Client: The target is a flavodoxin family protein from a Clostridia bacterium.

Target sequence: MKRVIAFVGSPQRYGNTAALVEEAAKGAKDAGAEVKVYYLNELDFKSCQSCLTCRQKPECGQQDDLTPIYDEIAQADAIIIGSPVYMWQVSSQVKKLFDRFYVLTDANLKPRFGIKNTLMIYSQANPNPDRHKAYFEYTAKMLASLFGLNVVDTLIASAAISPDTAKSNQCLMVQAFTAGRQLVS

Starting nanobody, numbered sequentially like the target: QVQLVESGGGLVQAGGSLRLSCAASGRTSSILTVGWFRQAPGKEREFVAAIFWIRPRSYYADSVKGRFTISRDNAKNTVYLQMNSLKPEDTAVYYCAASVYEDLKNTGEEYYDYWGQGTQVTVSS

The predicted pose of the binder on its target:
């Protein structure tokens, strides 16, 4: 039985990012995975504070809402991360999470907890799915090399100008479900 | 894979109190949120309260705020609903439900993956 942890990195609880992450989670659950979904905007945690505790032992020095989730990430087989594209990058909520992922990297800058297949989901107002391709590719490379988050698929919801855009696009919803199903297959 | 069993229902006079219990068994490590719903005769099932399984945060429907308190005992895998100052309109079948989503403000039934069989609460005048 595979374990999947999903993160919704949008402040819009009922928006495009949430809809697509939830649909991918349903796909993974349909494939027999145990799935948990977290909403970053509902978690109370600070950014990395540069305390360097995680360089001495495999835990973050901050005790907050991420603390119990780190163990779940370490034991997970796959990860889903969804973010709107804000200011050419992931949301500030997802960036905070990435900074707090330093704990997933050992003293030799290698992944501490093995390789985890990862689905990235982006929603963007721009209609061109290639608008941020260089950023998506660089991010995928760094997630894999430092954290062991091997991005096996990237789903892009383009022209997402209203909160209902993704839900109204059945092709995109099927793609999200299928990507989630394939993530644990 | 998660079973939920409610208990503690019964008949109580208006102004009285009752404590409902929801015992979870099976793979409870998959649960992130536990909620209570209720259904009065001839009405749709409605949200009452929810609590995160691990963190001490809770959320209440306006109709019960200040009168009901949701709490948990993770050592017993049990969630409680303390219902005080009961009114006849609180009469309903109360259902425990559990979710793999950590979001208290999603009050729709579609976000809850596991459901108990319900326990009757009757508040007499």
């Amino acid at each position: 039985m595979k374990r999947v942890i999903a993160f919704v990195g949008s402040p819009q609880r009922y928006g495009n990012t949430a809809a697509l992450v939830e649909e991918a989670a349903k796909g993974a659950k349909d494939a027999g995975a145990e799935v948990k979904v977290y909403y970053l905007n509902e978690l109370d945690f600070k950014s990395c504070q540069s305390c360097l505790t995680c360089r001495q032992k495999p835990e973050c020095g901050q005790q907050d809402d991420l603390t119990p989730i780190y163990d779940e990430i370490a034991q997970a087989d796959a990860i889903i991360i969804g973010s709107p594209v804000y200011m050419w990058q992931v949301s500030s909520q997802v960036k905070k999470l990435f900074d707090r992922f330093y704990v997933l990297t050992d003293a030799n800058l290698k992944p501490r907890f093995g390789i985890k297949n990862t689905l990235m989901i982006y929603s963007q107002a721009n209609p061109n799915p290639d608008r941020h391709k260089a950023y998506f590719e660089y991010t995928a490379k760094m997630l894999a090399s430092l954290f062991g988050l091997n991005v096996v698929d990237t789903l892009i919801a383009s022209a997402a100008i209203s909160p209902d855009t993704a839900k109204s696009n059945q092709c995109l919803m099927v793609q999200a479900f299928t990507a989630g199903r394939q993530l644990v297959s | 894979q998660v079973q939920l069993v409610e208990s503690g229902g019964g008949l109580v006079q208006a102004g009285g109190s009752l404590r409902l219990s929801c015992a979870a068994s099976g793979r409870t490590s998959s649960i992130l949120t536990v909620g209570w719903f209720r259904q009065a005769p001839g009405k749709e099932r409605e949200f009452v309260a929810a609590i995160f399984w691990i963190r001490p945060r809770s959320y209440y429907a306006d109709s019960v705020k200040g009168r009901f308190t949701i709490s948990r005992d993770n050592a017993k895998n049990t969630v409680y609903l303390q219902m005080n100052s009961l009114k006849p309109e609180d009469t309903a079948v109360y259902y425990c439900a559990a979710s793999v989503y950590e979001d208290l403000k999603n009050t729709g039934e579609e976000y809850y993956d596991y459901w108990g069989q319900g326990t009757q609460v009757t508040v007499s005048s």

Consultant: All structures and binding effects here are computed predictions, not measurements.

Client: Does the V100T variant hold on to the target more tightly?

Consultant: Seemingly yes, and it becomes the incumbent. The starting design cannot be placed reliably. Now Thr100, in CDR3, hydrogen-bonds to the target's Lys29 and Val35 backbone, and pairs backbone to backbone with strand residue Val37. The added hydroxyl probably helps anchor the loop.

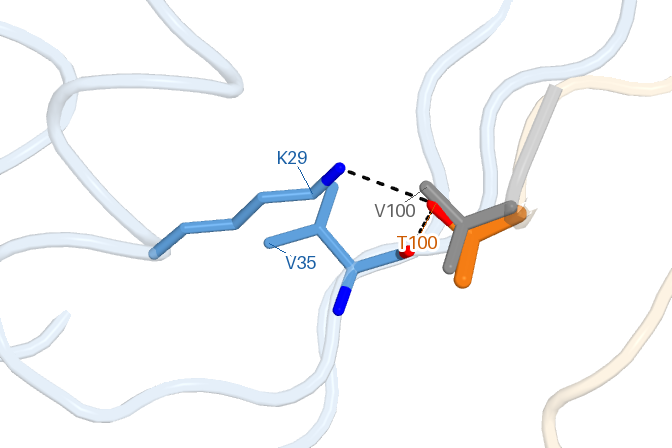
V100T near target Lys29 and Val35, with the old side chain gray, the new orange and target residues blue. The close-ups each come from a single predicted structure, whose polar contacts are dashed; only those that persist from model to model count as bonds in the text.

Client: True or false: with I54N/K105R, the binder no longer binds as well as the incumbent.

Consultant: False; predicted binding improves, and both edits stay. CDR2 position 54 makes no lasting contact either way. Arg105 in CDR3 keeps the backbone hydrogen bond to target Tyr14 and now lies against target Arg13. That extra contact may outweigh the like charges, but neither edit is tested alone.

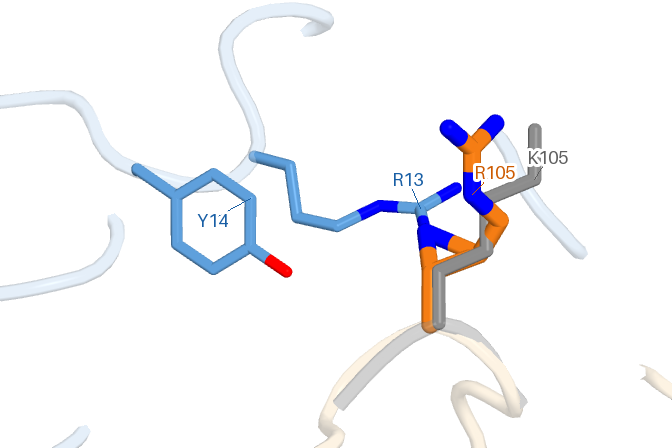
K105R near target Arg13 and Tyr14.

Client: Would swapping the incumbent for L32V/Y101L improve our hit?

Consultant: No, a large predicted setback, with no dependable binding geometry. In the incumbent, CDR1's Leu32 rests on target Lys36 and Tyr38, while Tyr101 touches target Val37 and Tyr39 and hydrogen-bonds to Lys29. Valine's shorter reach or the missing ring and hydroxyl could be responsible.

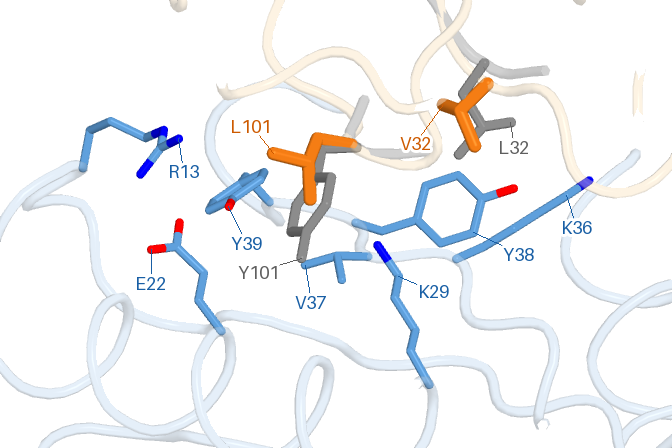
L32V/Y101L near target Lys29, Lys36, Val37, Tyr38 and Tyr39.

Client: Is binding gained or reduced with E102A/D103S?

Consultant: Gained, in the prediction, so both carry forward. Ala102 keeps glutamate's contacts with target Val37 and Tyr38. Ser103 gives up aspartate's salt bridge to target Arg13, but replaces a like-charge encounter with Glu42 by a hydrogen bond, plausibly a good trade. The binder's Arg57 also reaches the Glu42 backbone, and its Arg105 leaves Arg13.

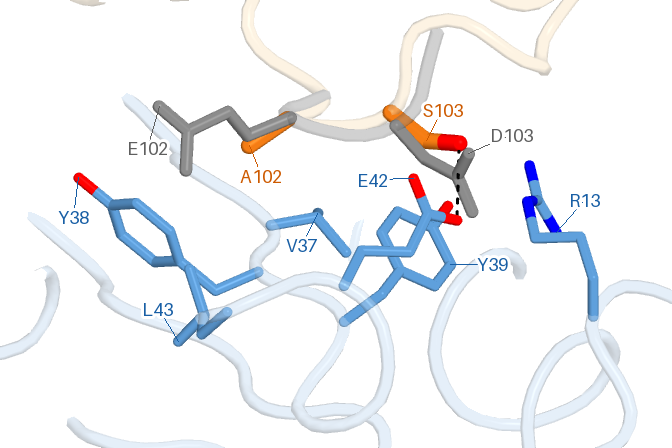
E102A/D103S near target Arg13, Val37, Tyr38 and Glu42.

Client: Does S30Y/Y111F grip the target more tightly?

Consultant: Seemingly not; its grip loosens, so we keep the incumbent. Ser30 in CDR1 only grazes target Glu34 and Lys36, whereas tyrosine leans on both and hydrogen-bonds to Glu34. Phe111 in CDR3 still touches target Glu22 but loses tyrosine's hydrogen bond to it. The contacts don't settle which edit hurts.

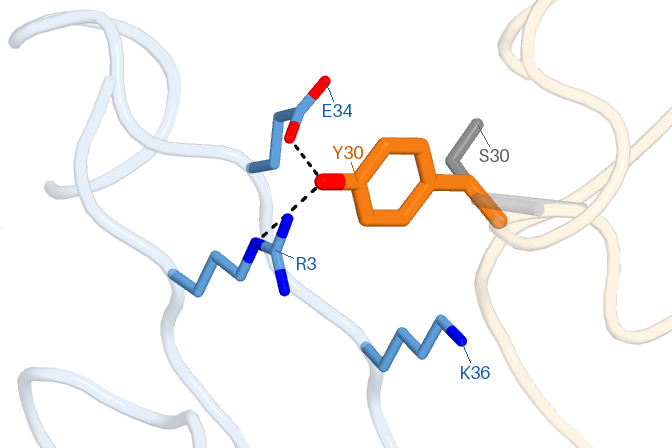
S30Y near target Arg3, Glu34 and Lys36.

Client: True or false: R27Y/Y111K binds less well than the incumbent.

Consultant: True, as modelled, and it is dropped. In CDR1, Tyr27 escapes arginine's proximity to target Arg3 but trades a salt bridge with Glu34 for a hydrogen bond and packing. Lys111 forms a salt bridge with target Glu22, yet nears Arg13, where repulsion may offset it. The binder's Tyr101 also loses its packing against Lys29.

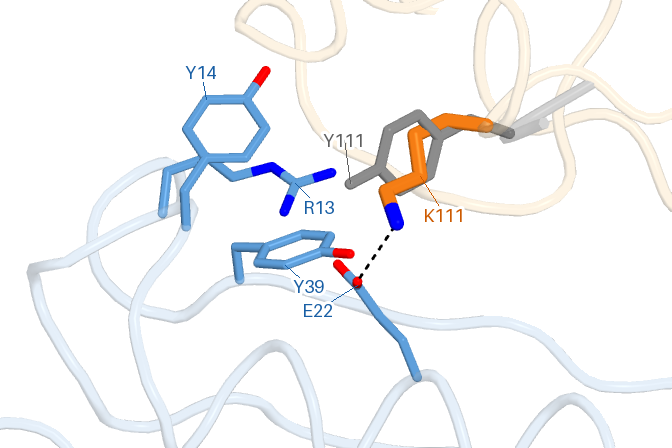
Y111K near target Arg13 and Glu22.

Client: Would moving to R57K/A102G improve our hit?

Consultant: Yes, a predicted improvement, making it the incumbent. Lys57 in CDR2 loses arginine's hydrogen bond to the target's Glu42 backbone. Gly102 stops touching target Tyr38 but keeps the backbone pairing with Val37. These losses don't explain the gain, though they suggest position 102 needs no side chain.

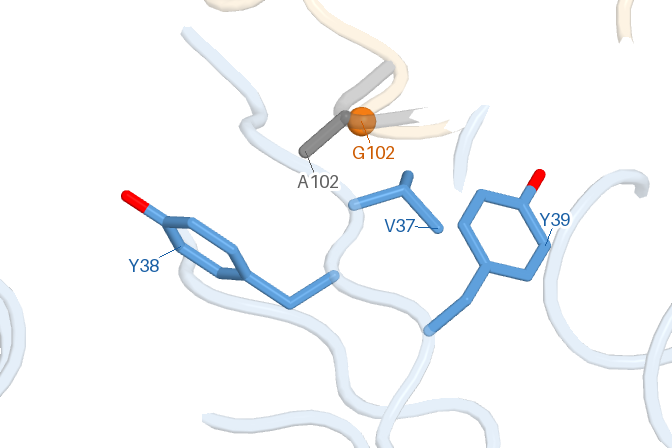
A102G near target Val37, Tyr38 and Tyr39.

Client: Is binding gained or reduced with T100V/Y101R?

Consultant: Sharply reduced, by prediction, so neither stays. Val100 still pairs with target Val37 but loses the hydrogen bonds to Lys29 and Val35. Arg101 abandons Lys29 and Val37 for target Tyr39 and a salt bridge with Glu22. Elsewhere, the binder's Arg27 loses Glu34 and its Arg105 shifts from Tyr14 to Glu42. The first step suggests valine accounts for some of the decline.

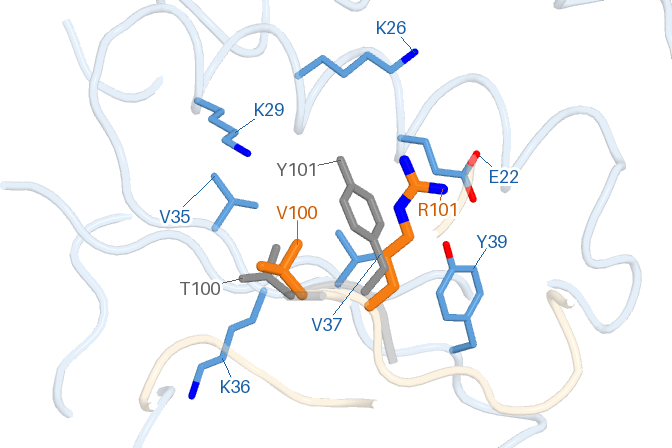
T100V/Y101R near target Glu22, Lys29, Val35, Val37 and Tyr39.

Client: Does S29Y/T100W hold on more tightly?

Consultant: Seemingly not; its grip stays similar, and the incumbent stands. Tyr29 in CDR1 keeps the backbone bond to target Lys36 and adds packing there and on Arg3 and Glu34. Trp100 still pairs with target Val37, but replaces threonine's side-chain bonds with broad contact across helix residues Ala25, Lys26 and Lys29 and the adjacent strand. The binder's Tyr114 picks up Lys29, while Tyr101 and Tyr111 lose hydrogen bonds. Packing may roughly repay the polar losses.

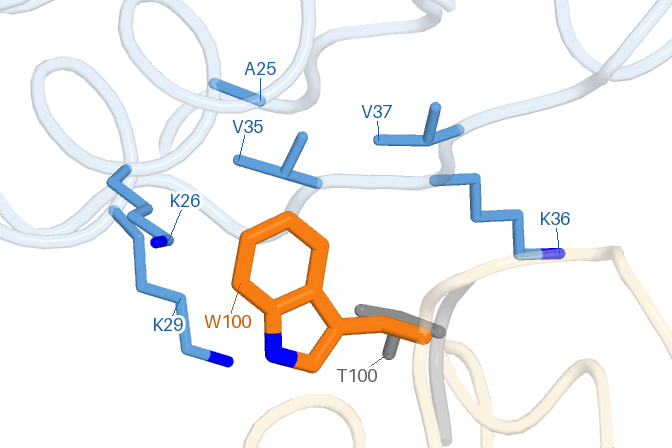
T100W near target Ala25, Lys26, Lys29, Val35 and Val37.

Client: True or false: S29T/T100S binds less well than the incumbent.

Consultant: False; it is predicted to bind about as well, so the incumbent stays. Thr29 preserves the backbone bond to target Lys36, and Ser100 reproduces threonine's bonds to target Lys29, Val35 and Val37. At 100, the hydroxyl apparently matters more than the methyl.

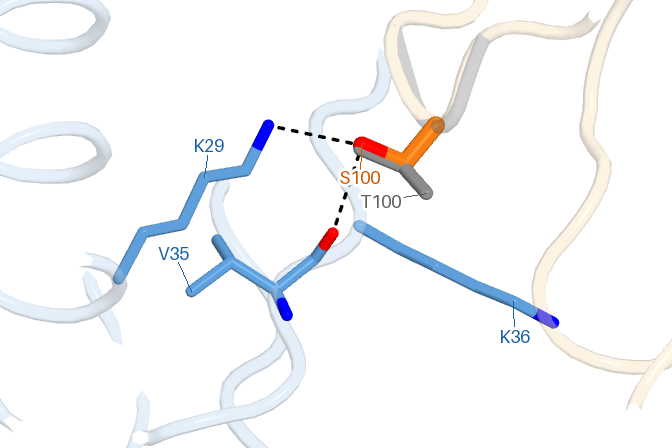
T100S near target Lys29, Val35 and Lys36.

Client: Would switching to R55I/Y101D improve our hit?

Consultant: No, a major predicted setback, and its placement becomes uncertain. The incumbent's Arg55, in CDR2, forms a salt bridge with target Asp65 and hydrogen-bonds to the Glu42 backbone; isoleucine's side chain can do neither. Aspartate at 101 lacks the ring that meets target Lys29 and Val37. Either loss could matter.

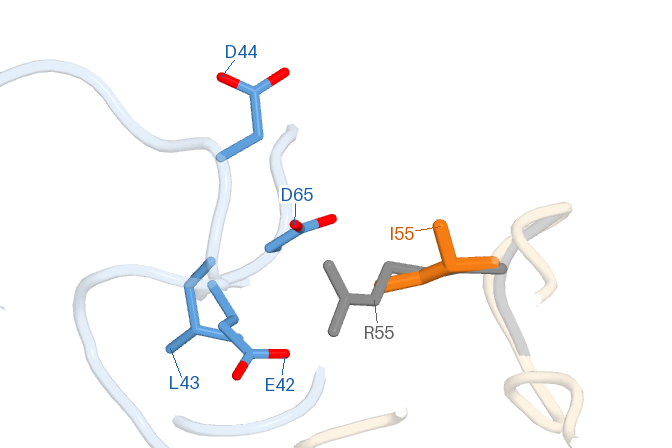
R55I, overlaid on the earlier design's pose, near target Glu42 and Asp65.

Client: Is binding gained or reduced with R105F/Y111F?

Consultant: Gained, computationally, and this becomes the incumbent. Phe105 retains the backbone bond to target Tyr14 and settles against Glu42. Phe111 gives up its hydrogen bond to target Glu22 but now touches Tyr14 as well, and the binder's Ser103 gains packing on Arg13. Neutral rings may suit this patch. Y111F also appears in the weaker S30Y/Y111F, so its effect may depend on its partner.

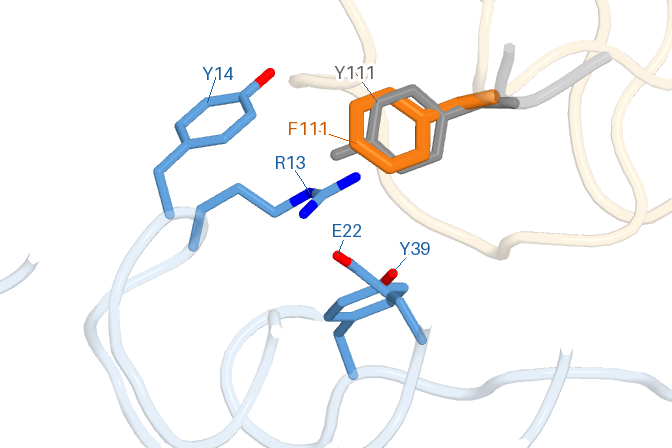
Y111F near target Arg13, Tyr14 and Glu22.

Client: Does G102W/S103R hold the target more tightly?

Consultant: Seemingly not; its grip loosens greatly, no clear pose emerges, and we discard it. The incumbent's Gly102 lies along target Val37, while Ser103 touches Tyr39 and hydrogen-bonds to Arg13 and Glu42. Bulky replacements probably crowd this stretch, and arginine could repel Arg13.

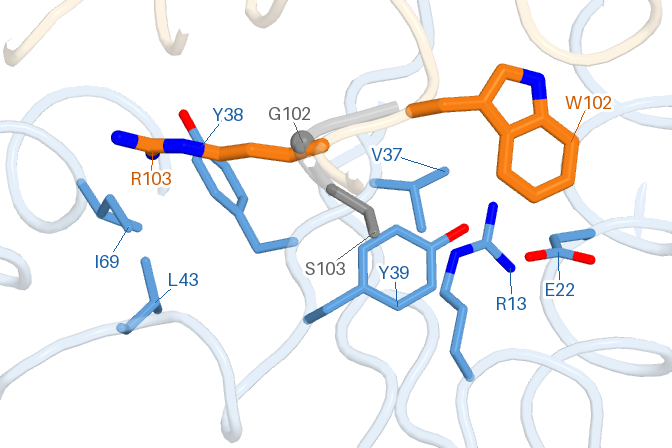
G102W/S103R, overlaid on the earlier design's pose, near target Arg13, Val37, Tyr38 and Tyr39.

Client: True or false: with S30R, the binder falls short of the incumbent.

Consultant: True; predicted binding is far poorer, with no trustworthy pose. Ser30 merely brushes target Glu34 and Lys36, yet this lone edit is enough. Arginine may be too large here, or repelled by target Arg3 and Lys36.

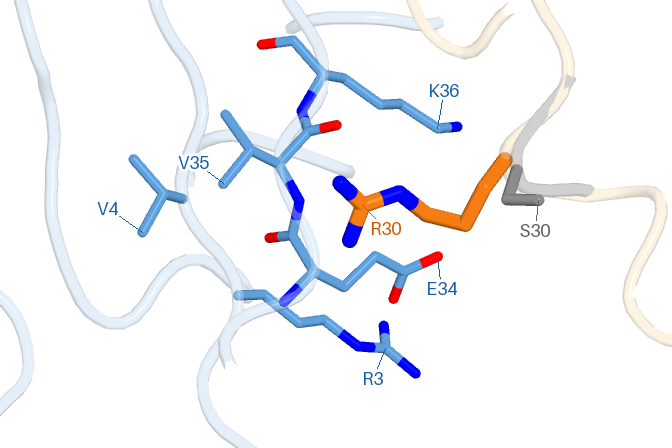
S30R, overlaid on the earlier design's pose, near target Arg3, Glu34 and Lys36.

Client: Would adopting Y101E/T107V improve our hit?

Consultant: No, a predicted setback. Glu101 gains a salt bridge with target Arg13, but loses tyrosine's hydrogen bond to Lys29 and puts negative charge beside Glu22. The binder's Phe111 shifts from Glu22 to Arg13. CDR3 position 107 only skims target Tyr14 either way, making Glu101 the likelier cause.

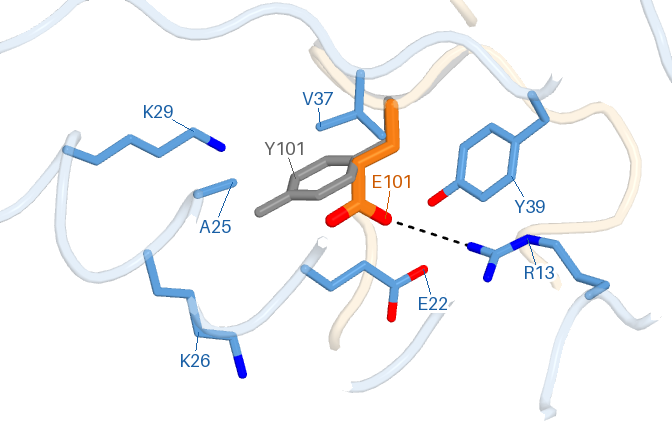
Y101E near target Arg13, Glu22, Lys29 and Val37.

Client: Is binding gained or reduced with L104W/N106G?

Consultant: Greatly reduced in the model, which cannot place this variant reliably, so the incumbent remains. In CDR3, Leu104's backbone hydrogen-bonds to target Glu42, and Asn106 bonds to target Arg13. Glycine removes that side chain and may loosen the loop, while tryptophan may not fit.

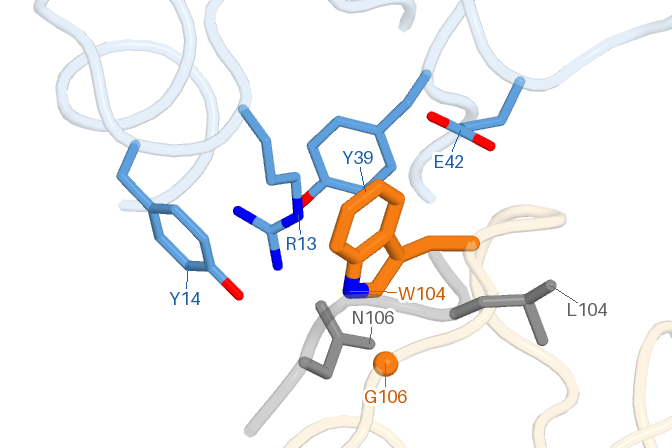
L104W/N106G near target Arg13, Tyr14, Tyr39 and Glu42.

Client: Does T100R/D113E hold on more tightly?

Consultant: Seemingly not; its grip is far looser and its pose unresolved. The incumbent's Thr100 hydrogen-bonds to target Lys29, and Asp113 in CDR3 forms a salt bridge with that lysine. Arginine would bring like charge beside it, and the longer glutamate may misalign the bridge. Bulk alone seems an unlikely explanation, since tryptophan is tolerated at 100.

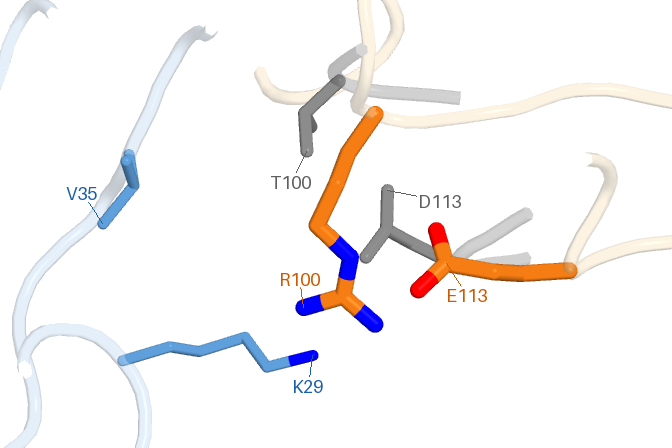
T100R/D113E near target Lys29 and Val35.

Client: Which design comes out best?

Consultant: The incumbent from the R105F/Y111F step. It carries I54N/R57K/V100T/E102G/D103S/K105F/Y111F, has a confidently modelled interface and is predicted to bind far better than the start.

Final sequence: QVQLVESGGGLVQAGGSLRLSCAASGRTSSILTVGWFRQAPGKEREFVAAIFWNRPKSYYADSVKGRFTISRDNAKNTVYLQMNSLKPEDTAVYYCAASTYGSLFNTGEEFYDYWGQGTQVTVSS

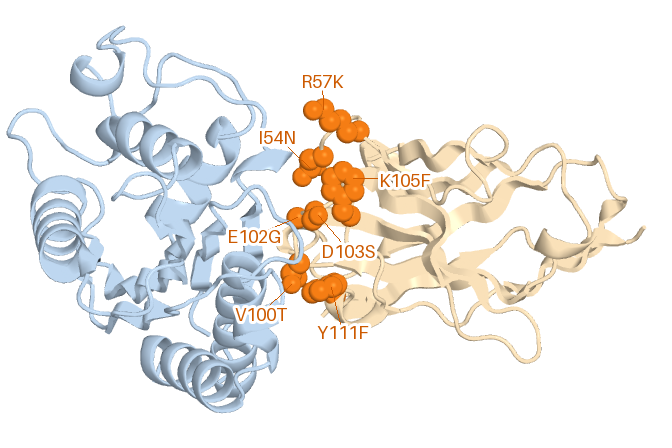
The final complex, with target pale blue, binder pale orange and side chains differing from the start as orange spheres.

Client: What does this target want from a binder?

Consultant: The predictions favor a CDR3 that pairs with the target's Val37 backbone through positions 100 and 102. They favor a small hydroxyl side chain at 100, tyrosine at 101 and aspartate at 113, all engaging target Lys29. Glycine at 102 and serine at 103 suit the stretch leading to target Arg13 and Glu42, which the binder's Asn106 and Leu104 backbone respectively also hold. Phenylalanines at 105 and 111 do well together around target Tyr14.

On the flanks, the favored design keeps Arg27 for target Glu34, the position 29 backbone for Lys36, Leu32 for Lys36 and Tyr38, and Arg55 for Asp65.

The predictions disfavor arginine at 30 and, on evidence from paired edits, bulk at 102 to 104, arginine at 100 and replacing Tyr101. New salt bridges are no guarantee: the target's opposite charges lie close together, so a side chain reaching one can end up beside the other.